An arginine set between a methionine and a leucine, a long positive side chain amid greasy ones, is the most distinctive residue of the site considered here. It lies in a loop of the target, the thyroglobulin type-1 domain of pig insulin-like growth factor-binding protein 2.

The target sequence is: RTPCQQELDQVLERISTMRLPDERGPLEHLYSLHIPNCDKHGLYNLKQCKMSLNGQRGECWCVNPNTGKLIQGAPTIRGDPEC

The binder is a nanobody of 123 residues, which starts as: EVKLVESGGGLVQPGGSLRLSCAASGGTFAVLATGWYRQTPGKQRDLVADIYRGGRTNYGDSVKGRFTISRDNTKNTVYLQMNSLKPEDTAVYYCARVALEQDDGIIHLKLYWGQGTQVTVSS

Here is the predicted structure of the unmutated complex.
Amino acid sequence: RTPCQQELDQVLERISTMRLPDERGPLEHLYSLHIPNCDKHGLYNLKQCKMSLNGQRGECWCVNPNTGKLIQGAPTIRGDPEC
Amino acid sequence: EVKLVESGGGLVQPGGSLRLSCAASGGTFAVLATGWYRQTPGKQRDLVADIYRGGRTNYGDSVKGRFTISRDNTKNTVYLQMNSLKPEDTAVYYCARVALEQDDGIIHLKLYWGQGTQVTVSS
Repeated sequence: RTPCQQELDQVLERISTMRLPDERGPLEHLYSLHIPNCDKHGLYNLKQCKMSLNGQRGECWCVNPNTGKLIQGAPTIRGDPEC
Repeated sequence: EVKLVESGGGLVQPGGSLRLSCAASGGTFAVLATGWYRQTPGKQRDLVADIYRGGRTNYGDSVKGRFTISRDNTKNTVYLQMNSLKPEDTAVYYCARVALEQDDGIIHLKLYWGQGTQVTVSS
């Protein structure tokens, strides 16, 4: 398991213990969680984003693909940053 | 894209059994839940049973004790074992899946539906 895949598994385990409602209220709780974006090789995608809400994009930022650490100086924007 | 294909429906006598299968194909980032819903004409879809990523199951009141949901993650398939079938179980049964999808580094929550399989319980 790569570091990104390990982090993903941990977050998904946490989500599996949550109540997944069909009502409006608690879905916003899911959008507050960061779910790591892993590529097909198990590395972090350069662009990490919070989940979209009602079809609208969440905040995105740039990371080191091997470590997942934020690249300082790169913008965190509600949109598509250049990484 | 994910595709869900139901199978196992048909005509059965009251008291009989059927086993429905929901096979998923296509890539997905993560599956959160898979379940079965049923619908009769003119009515809304009702939850029959679902199974969550962590293994928790949930059943509609009218099927508790008679139906069992299970899954085989190696085959990406979810099953509904239906025992002690009654005429009121007659409906189109739909498989549904709640999943996370990744598109260009963005994660989306997606709900997928199968095409449905008819179950008819009649003498």

All the structures and outcomes that follow are predictions from a model, and none has been checked at the bench. Each round makes one or more swaps in the reference, the best binder so far, within its binding loops CDR1, CDR2 and CDR3.

Round 1 makes Arg53Val + Gly54Gln in CDR2, and predicted binding is unchanged. The loop gives up a positive charge and a flexible glycine, but neither this variant nor the starting design can be placed reliably on the target.

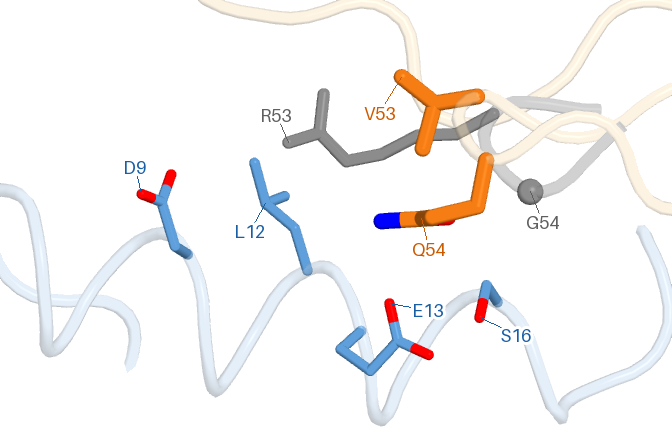
Gly54Gln + Arg53Val, with old side chains in gray, new ones in orange, and target Asp9, Leu12, Glu13 and Ser16 in blue. Dashes in these pictures mark polar contacts in a single prediction; only those that persist from model to model count as bonds in the text.

In round 2, Phe29Leu + Val98Ala is predicted to be tolerated, without gain. Hydrophobic side chains shrink in CDR1 and CDR3, and the binding mode stays uncertain.

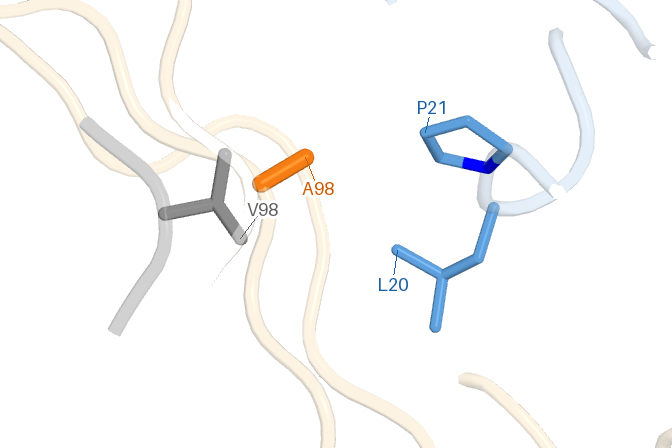
Val98Ala, shown with target Leu20 and Pro21.

Round 3 combines Phe29Val + Leu32Ile + Gln102Leu + Ile107Leu, and the variant is expected to bind about as well as the reference. This largely hydrophobic reshaping of CDR1 and CDR3 yields no trustworthy contacts.

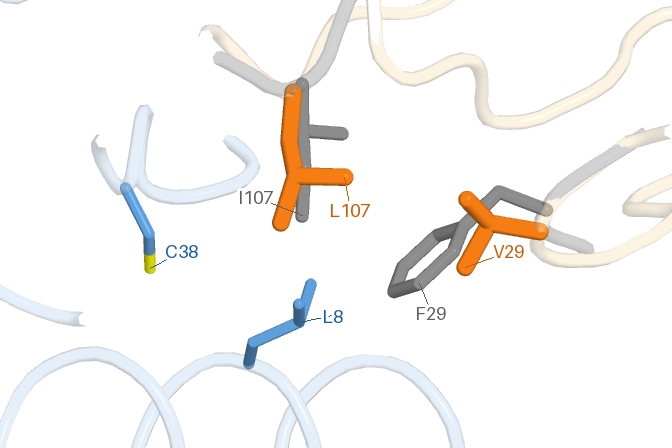
Ile107Leu + Phe29Val with target Leu8 and Cys38, the old binder superimposed on the new pose.

Leu109Val, alone in round 4, leaves predicted binding where it was. A shorter, branched side chain in CDR3 does not settle the nanobody on the target.

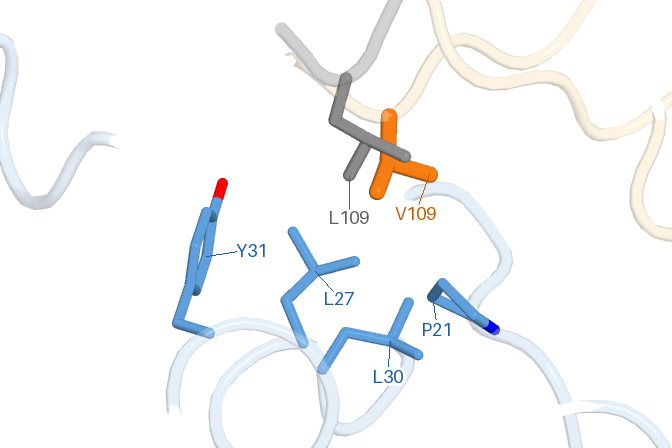
Leu109Val, shown with target Pro21, Leu27, Leu30 and Tyr31.

Round 5 brings Thr28Ala + Phe29Leu + Gly54Lys + Gln102Lys, with no appreciable change in predicted binding. CDR2 and CDR3 each gain a positive charge, but the complex is too uncertain to assign either a partner.

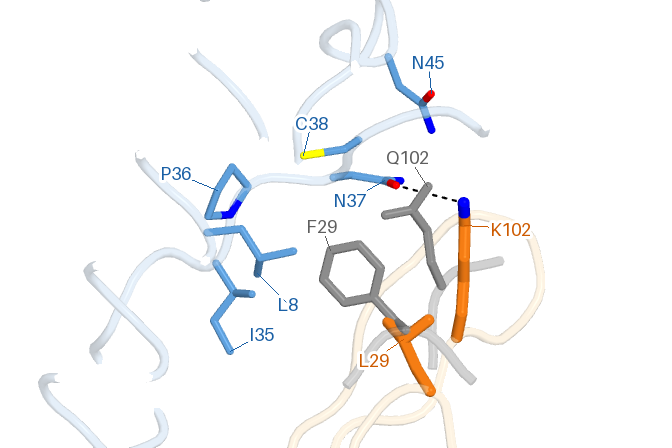
Gln102Lys + Phe29Leu, with target residues including Leu8, Ile35 and Asn37.

Asp104Trp + Ile107Asn, in round 6, is predicted to be neutral. CDR3 trades an acid for a large aromatic ring and a hydrophobic group for an amide, still without a credible placement.

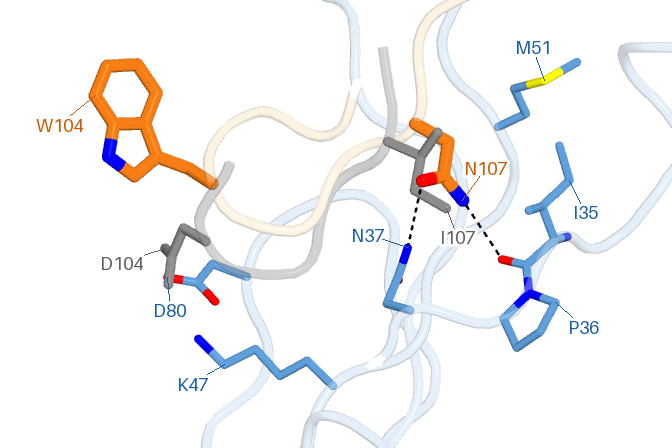
Ile107Asn + Asp104Trp, with target residues including Ile35, Lys47 and Met51.

With Ala30Thr + Ile107His in round 7, predicted binding is again unchanged. More polar groups in CDR1 and CDR3 leave the interface undefined, and the starting design remains the reference.

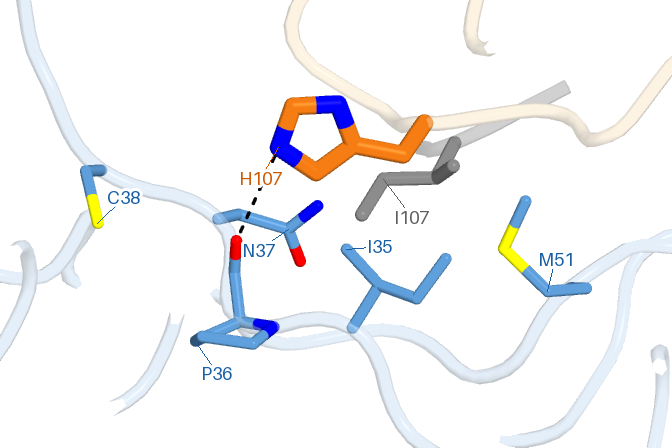
Ile107His, with target residues including Ile35, Cys38 and Met51.

Round 8 makes Gly54Lys alone, and predicted binding is slightly improved. The nanobody now takes a definite position, with Lys54 of CDR2 resting against Glu13 in a target helix. A lysine plausibly suits this acidic neighbour, although no salt bridge is modelled at this stage. The same swap brings no gain in round 5, so its small benefit seems to depend on the accompanying residues. This variant becomes the reference.

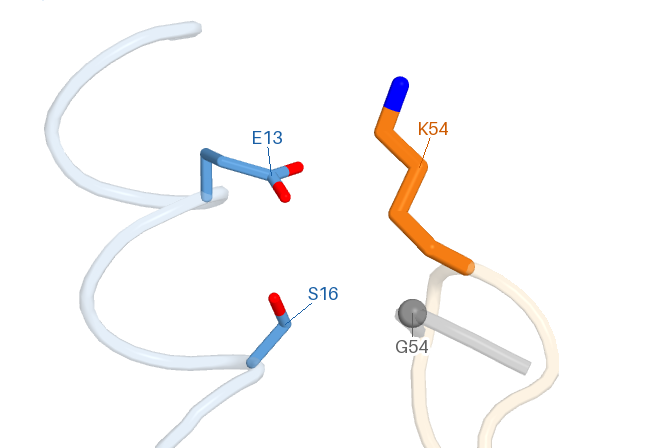
Gly54Lys, shown with target Glu13 and Ser16.

In round 9, Thr34Asp + Val98Leu is expected to give neither a stronger nor a weaker binder. In the reference, Thr34 of CDR1 has no lasting contact, while Val98 of CDR3 leans on target Pro21. The variant's placement is uncertain, so its contacts cannot be read, and the swaps are dropped.

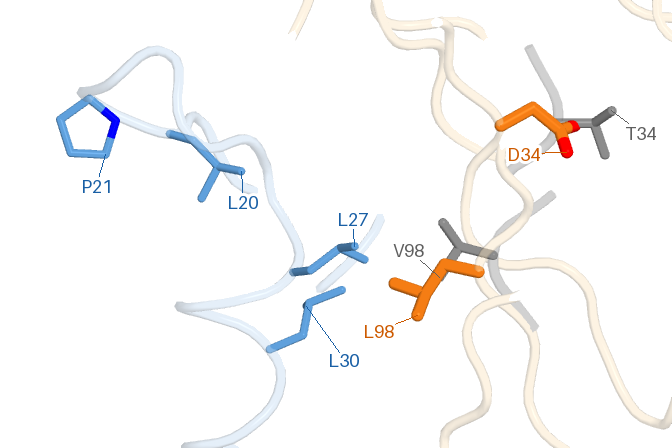
Val98Leu + Thr34Asp, shown with target Leu20, Pro21, Leu27 and Leu30.

Leu109Glu, in round 10, is predicted to be tolerated but is not kept. The binder's leucine lies against target Leu30 and Tyr31, and with glutamate there is no dependable pose. A charge might seem costly beside such residues, and the contacts do not explain the neutral result.

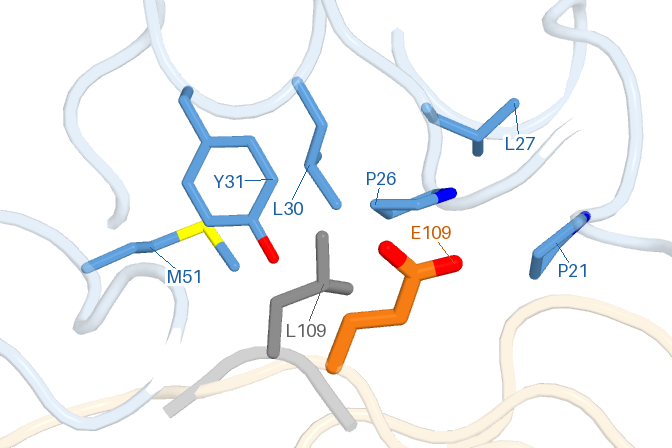
Leu109Glu, with target residues including Leu27, Leu30 and Tyr31.

Round 11 pairs Val98Leu + His108Thr, and predicted binding is unchanged. Binder position 98 shifts its contact from target Pro21 to Leu20, while Thr108 only grazes target Ser52, to which the histidine hydrogen-bonds. Target Arg24 also loses a hydrogen bond from binder Gln44 and meets the like-charged binder Arg45. The interface appears to rearrange without net profit, and the reference stands.

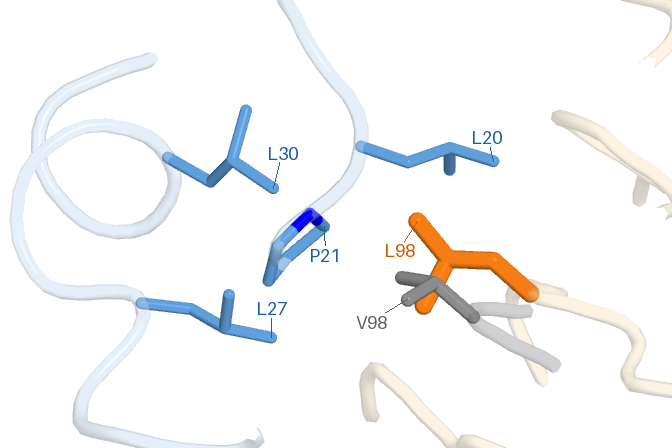
Val98Leu, shown with target Leu20, Pro21, Leu27 and Leu30.

Phe29Leu, on its own in round 12, is predicted to be slightly damaging. Phe29 of CDR1 sits against Leu8 in a target helix, and the leucine variant can no longer be placed with confidence. The larger ring probably covers that spot better. Its replacement has no visible cost in rounds 2, 3 and 5, perhaps because there is then no settled interface to lose. Phe29 stays.

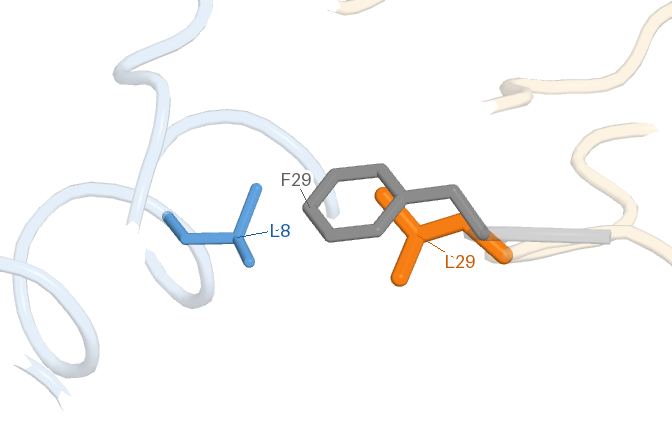
Phe29Leu, shown with target Leu8.

Round 13 makes Arg56Lys + Val98Leu, leaving predicted binding about level. Arg56 of CDR2 hydrogen-bonds to the backbone of target Ser16 and touches target Thr17. Whether lysine does the same cannot be told from the uncertain complex, and neither swap is retained.

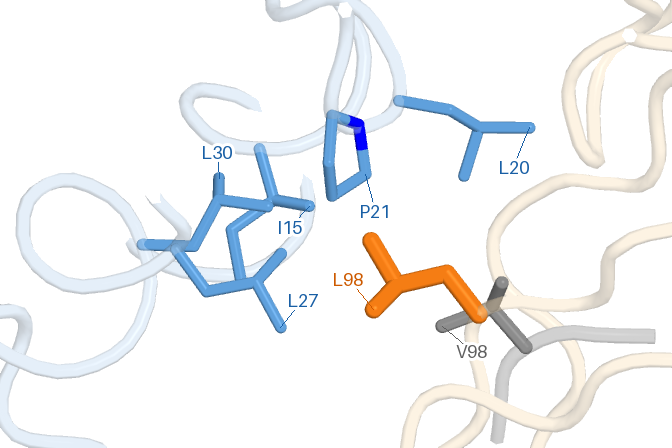
Val98Leu, with target residues including Ile15, Leu20 and Pro21.

In round 14, Tyr52Asn + Arg56Glu + Asn58Tyr + Leu109Glu is expected to give a far stronger binder, which becomes the reference. In CDR2, the bulky Tyr52 contacts target Ser16 and Leu20 and hydrogen-bonds to the backbone of target Met18 and Leu20, whereas the compact Asn52 bonds to the backbone of target Thr17. Binder Glu56 merely brushes that threonine. Binder Tyr58 lies against target Arg19, the loop arginine, where the asparagine had no steady partner, and aromatic rings generally pair well with arginine.

In CDR3, Glu109 rests on target Leu27 and hydrogen-bonds to target Tyr31. Elsewhere, binder Leu32, Ala33 and Tyr37 gain contacts with target Met18, Arg19 and Leu20 respectively, while contacts with target Pro21, Arg24 and Arg57 are lost. A closer fit around the arginine's loop is a likely source of the gain. No single swap can take the credit, although the neutrality of Leu109Glu alone suggests that the CDR2 changes matter.

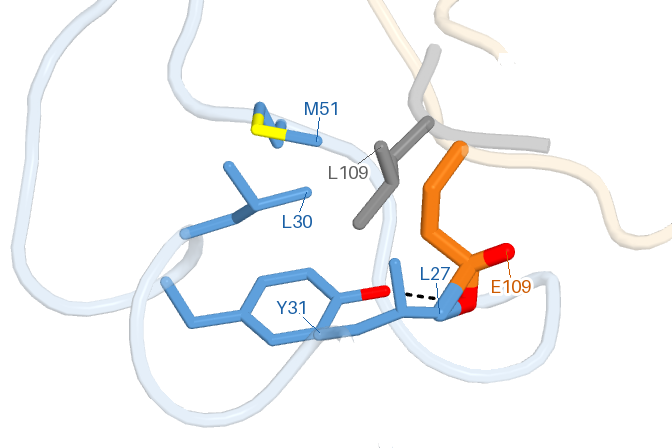
Leu109Glu, shown with target Leu27, Leu30, Tyr31 and Met51.

Arg53Ser + Val98Gln, in round 15, is predicted to be advantageous, and both swaps are carried forward. Binder Ser53 keeps the main-chain hydrogen bond with target Ser16 and adds a bond to that residue's backbone, a role suited to a short hydroxyl side chain. Binder Gln98 stays against target Met18 but gives up the valine's contact with target Leu20. Binder Lys54 loses its main-chain bond to target Ser16 and forms a salt bridge with target Glu13, while binder Leu100 reaches target Leu30. The benefit may therefore be partly indirect, and it cannot be divided between the swaps.

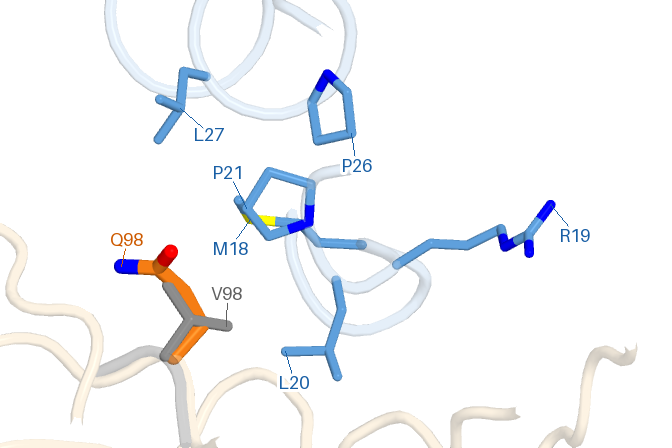
Val98Gln, with target residues including Met18, Arg19 and Leu20.

Round 16 introduces Thr34Asp + Tyr58Lys + His108Thr + Glu109Pro, and predicted binding is reduced. Binder Lys58 scarcely reaches target Arg19 and brings a like charge in place of a ring. Binder Pro109 still contacts target Leu30, Tyr31 and Met51, but loses target Leu27 and the hydrogen bond to the tyrosine. Binder Asp34, like the threonine, only skims target Leu20. The losses plausibly outweigh a new hydrogen bond from binder Thr108 to target Ser52, and the reference is retained.

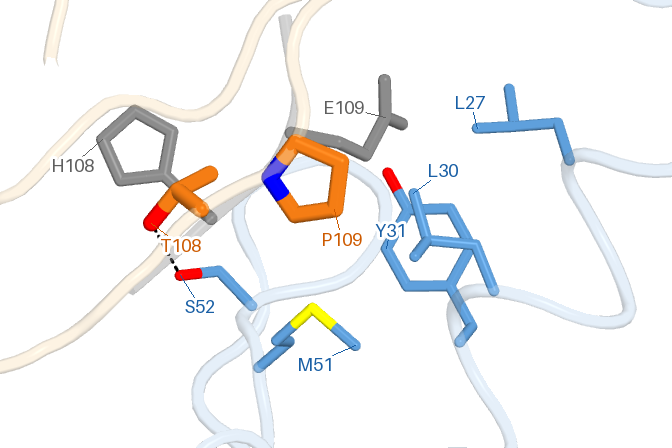
Glu109Pro + His108Thr, with target residues including Tyr31, Met51 and Ser52.

In round 17, Ser53Arg + Tyr58Asp + Glu109Arg + Lys110Arg is expected to give a slightly weaker binder and is set aside. Binder Asp58 forms a salt bridge with target Arg19, but binder Arg109 loses target Tyr31 and Met51. Binder Arg53 lacks the serine's extra bond to target Ser16, and position 110 makes no steady contact either way. Any benefit from the new charge pair seems too small to cover these losses.

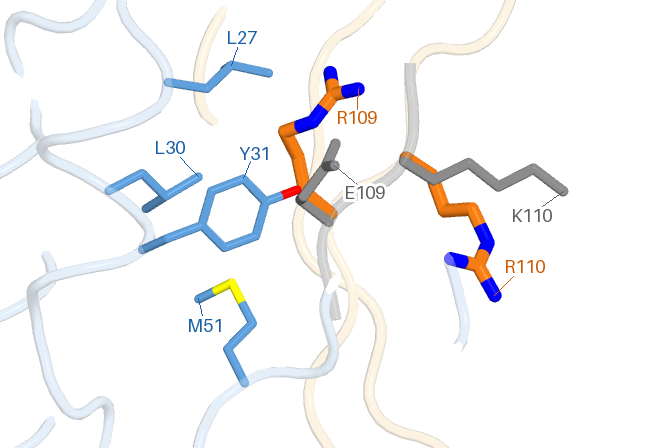
Glu109Arg + Lys110Arg, shown with target Leu27, Leu30, Tyr31 and Met51.

Round 18 makes Phe29Leu + Asn52Tyr + Tyr58Asn + Gln98Leu, which is predicted to be severely damaging. The outgoing residues contact target Leu8, Thr17, Arg19 and Met18 respectively, and without them no reliable pose remains. In an earlier reference, Phe29Leu costs little and leucine at 98 is tolerated, so suspicion falls on the two CDR2 reversions, though this round does not isolate them.

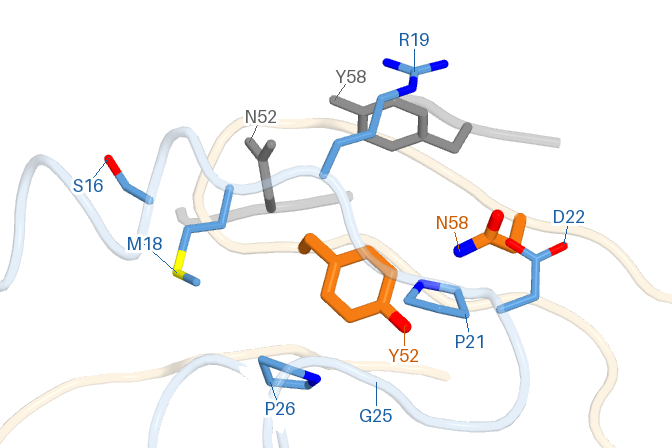
Asn52Tyr + Tyr58Asn, with target residues including Ser16, Met18 and Arg19.

The best design overall is that of round 15, carrying Tyr52Asn + Arg53Ser + Gly54Lys + Arg56Glu + Asn58Tyr + Val98Gln + Leu109Glu. Its predicted binding is far better than that of the start, and its interface is modelled with moderate confidence.

Its sequence is: EVKLVESGGGLVQPGGSLRLSCAASGGTFAVLATGWYRQTPGKQRDLVADINSKGETYYGDSVKGRFTISRDNTKNTVYLQMNSLKPEDTAVYYCARQALEQDDGIIHEKLYWGQGTQVTVSS

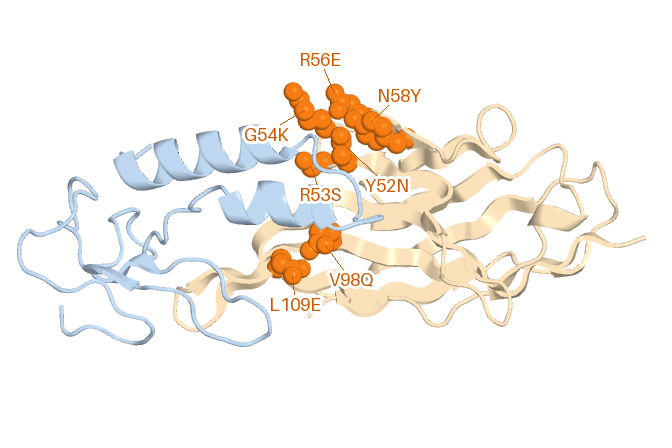
The whole final complex, with the target in pale blue, the binder in pale orange and side chains that differ from the start as orange spheres.

The predictions favor a binder that closes around the target stretch from Ser16 to Asp22. Small polar side chains at binder positions 52 and 53 bond to its backbone, and Lys54 pairs with target Glu13 in the preceding helix. Target Arg19 is met by an aromatic ring at binder position 58 and a salt bridge from binder Asp50. Its greasy neighbours are covered too: target Met18 by binder Leu32 and Gln98, and target Leu20 by binder Ala33 and the framework residues Tyr37 and Leu47.

Around this core, the models favor an aromatic residue at binder position 29 against target Leu8, and they place the aliphatic Leu100, Ile106 and Ile107 of CDR3 over target Leu30, Ile35 and Cys49. At binder position 109 they favor, alongside the remodelled CDR2, a glutamate that both lies against the target and hydrogen-bonds to its Tyr31. They argue against shrinking Phe29 and, on the less direct evidence of combined swaps, against restoring tyrosine at 52, removing the ring at 58, or putting proline or arginine at 109.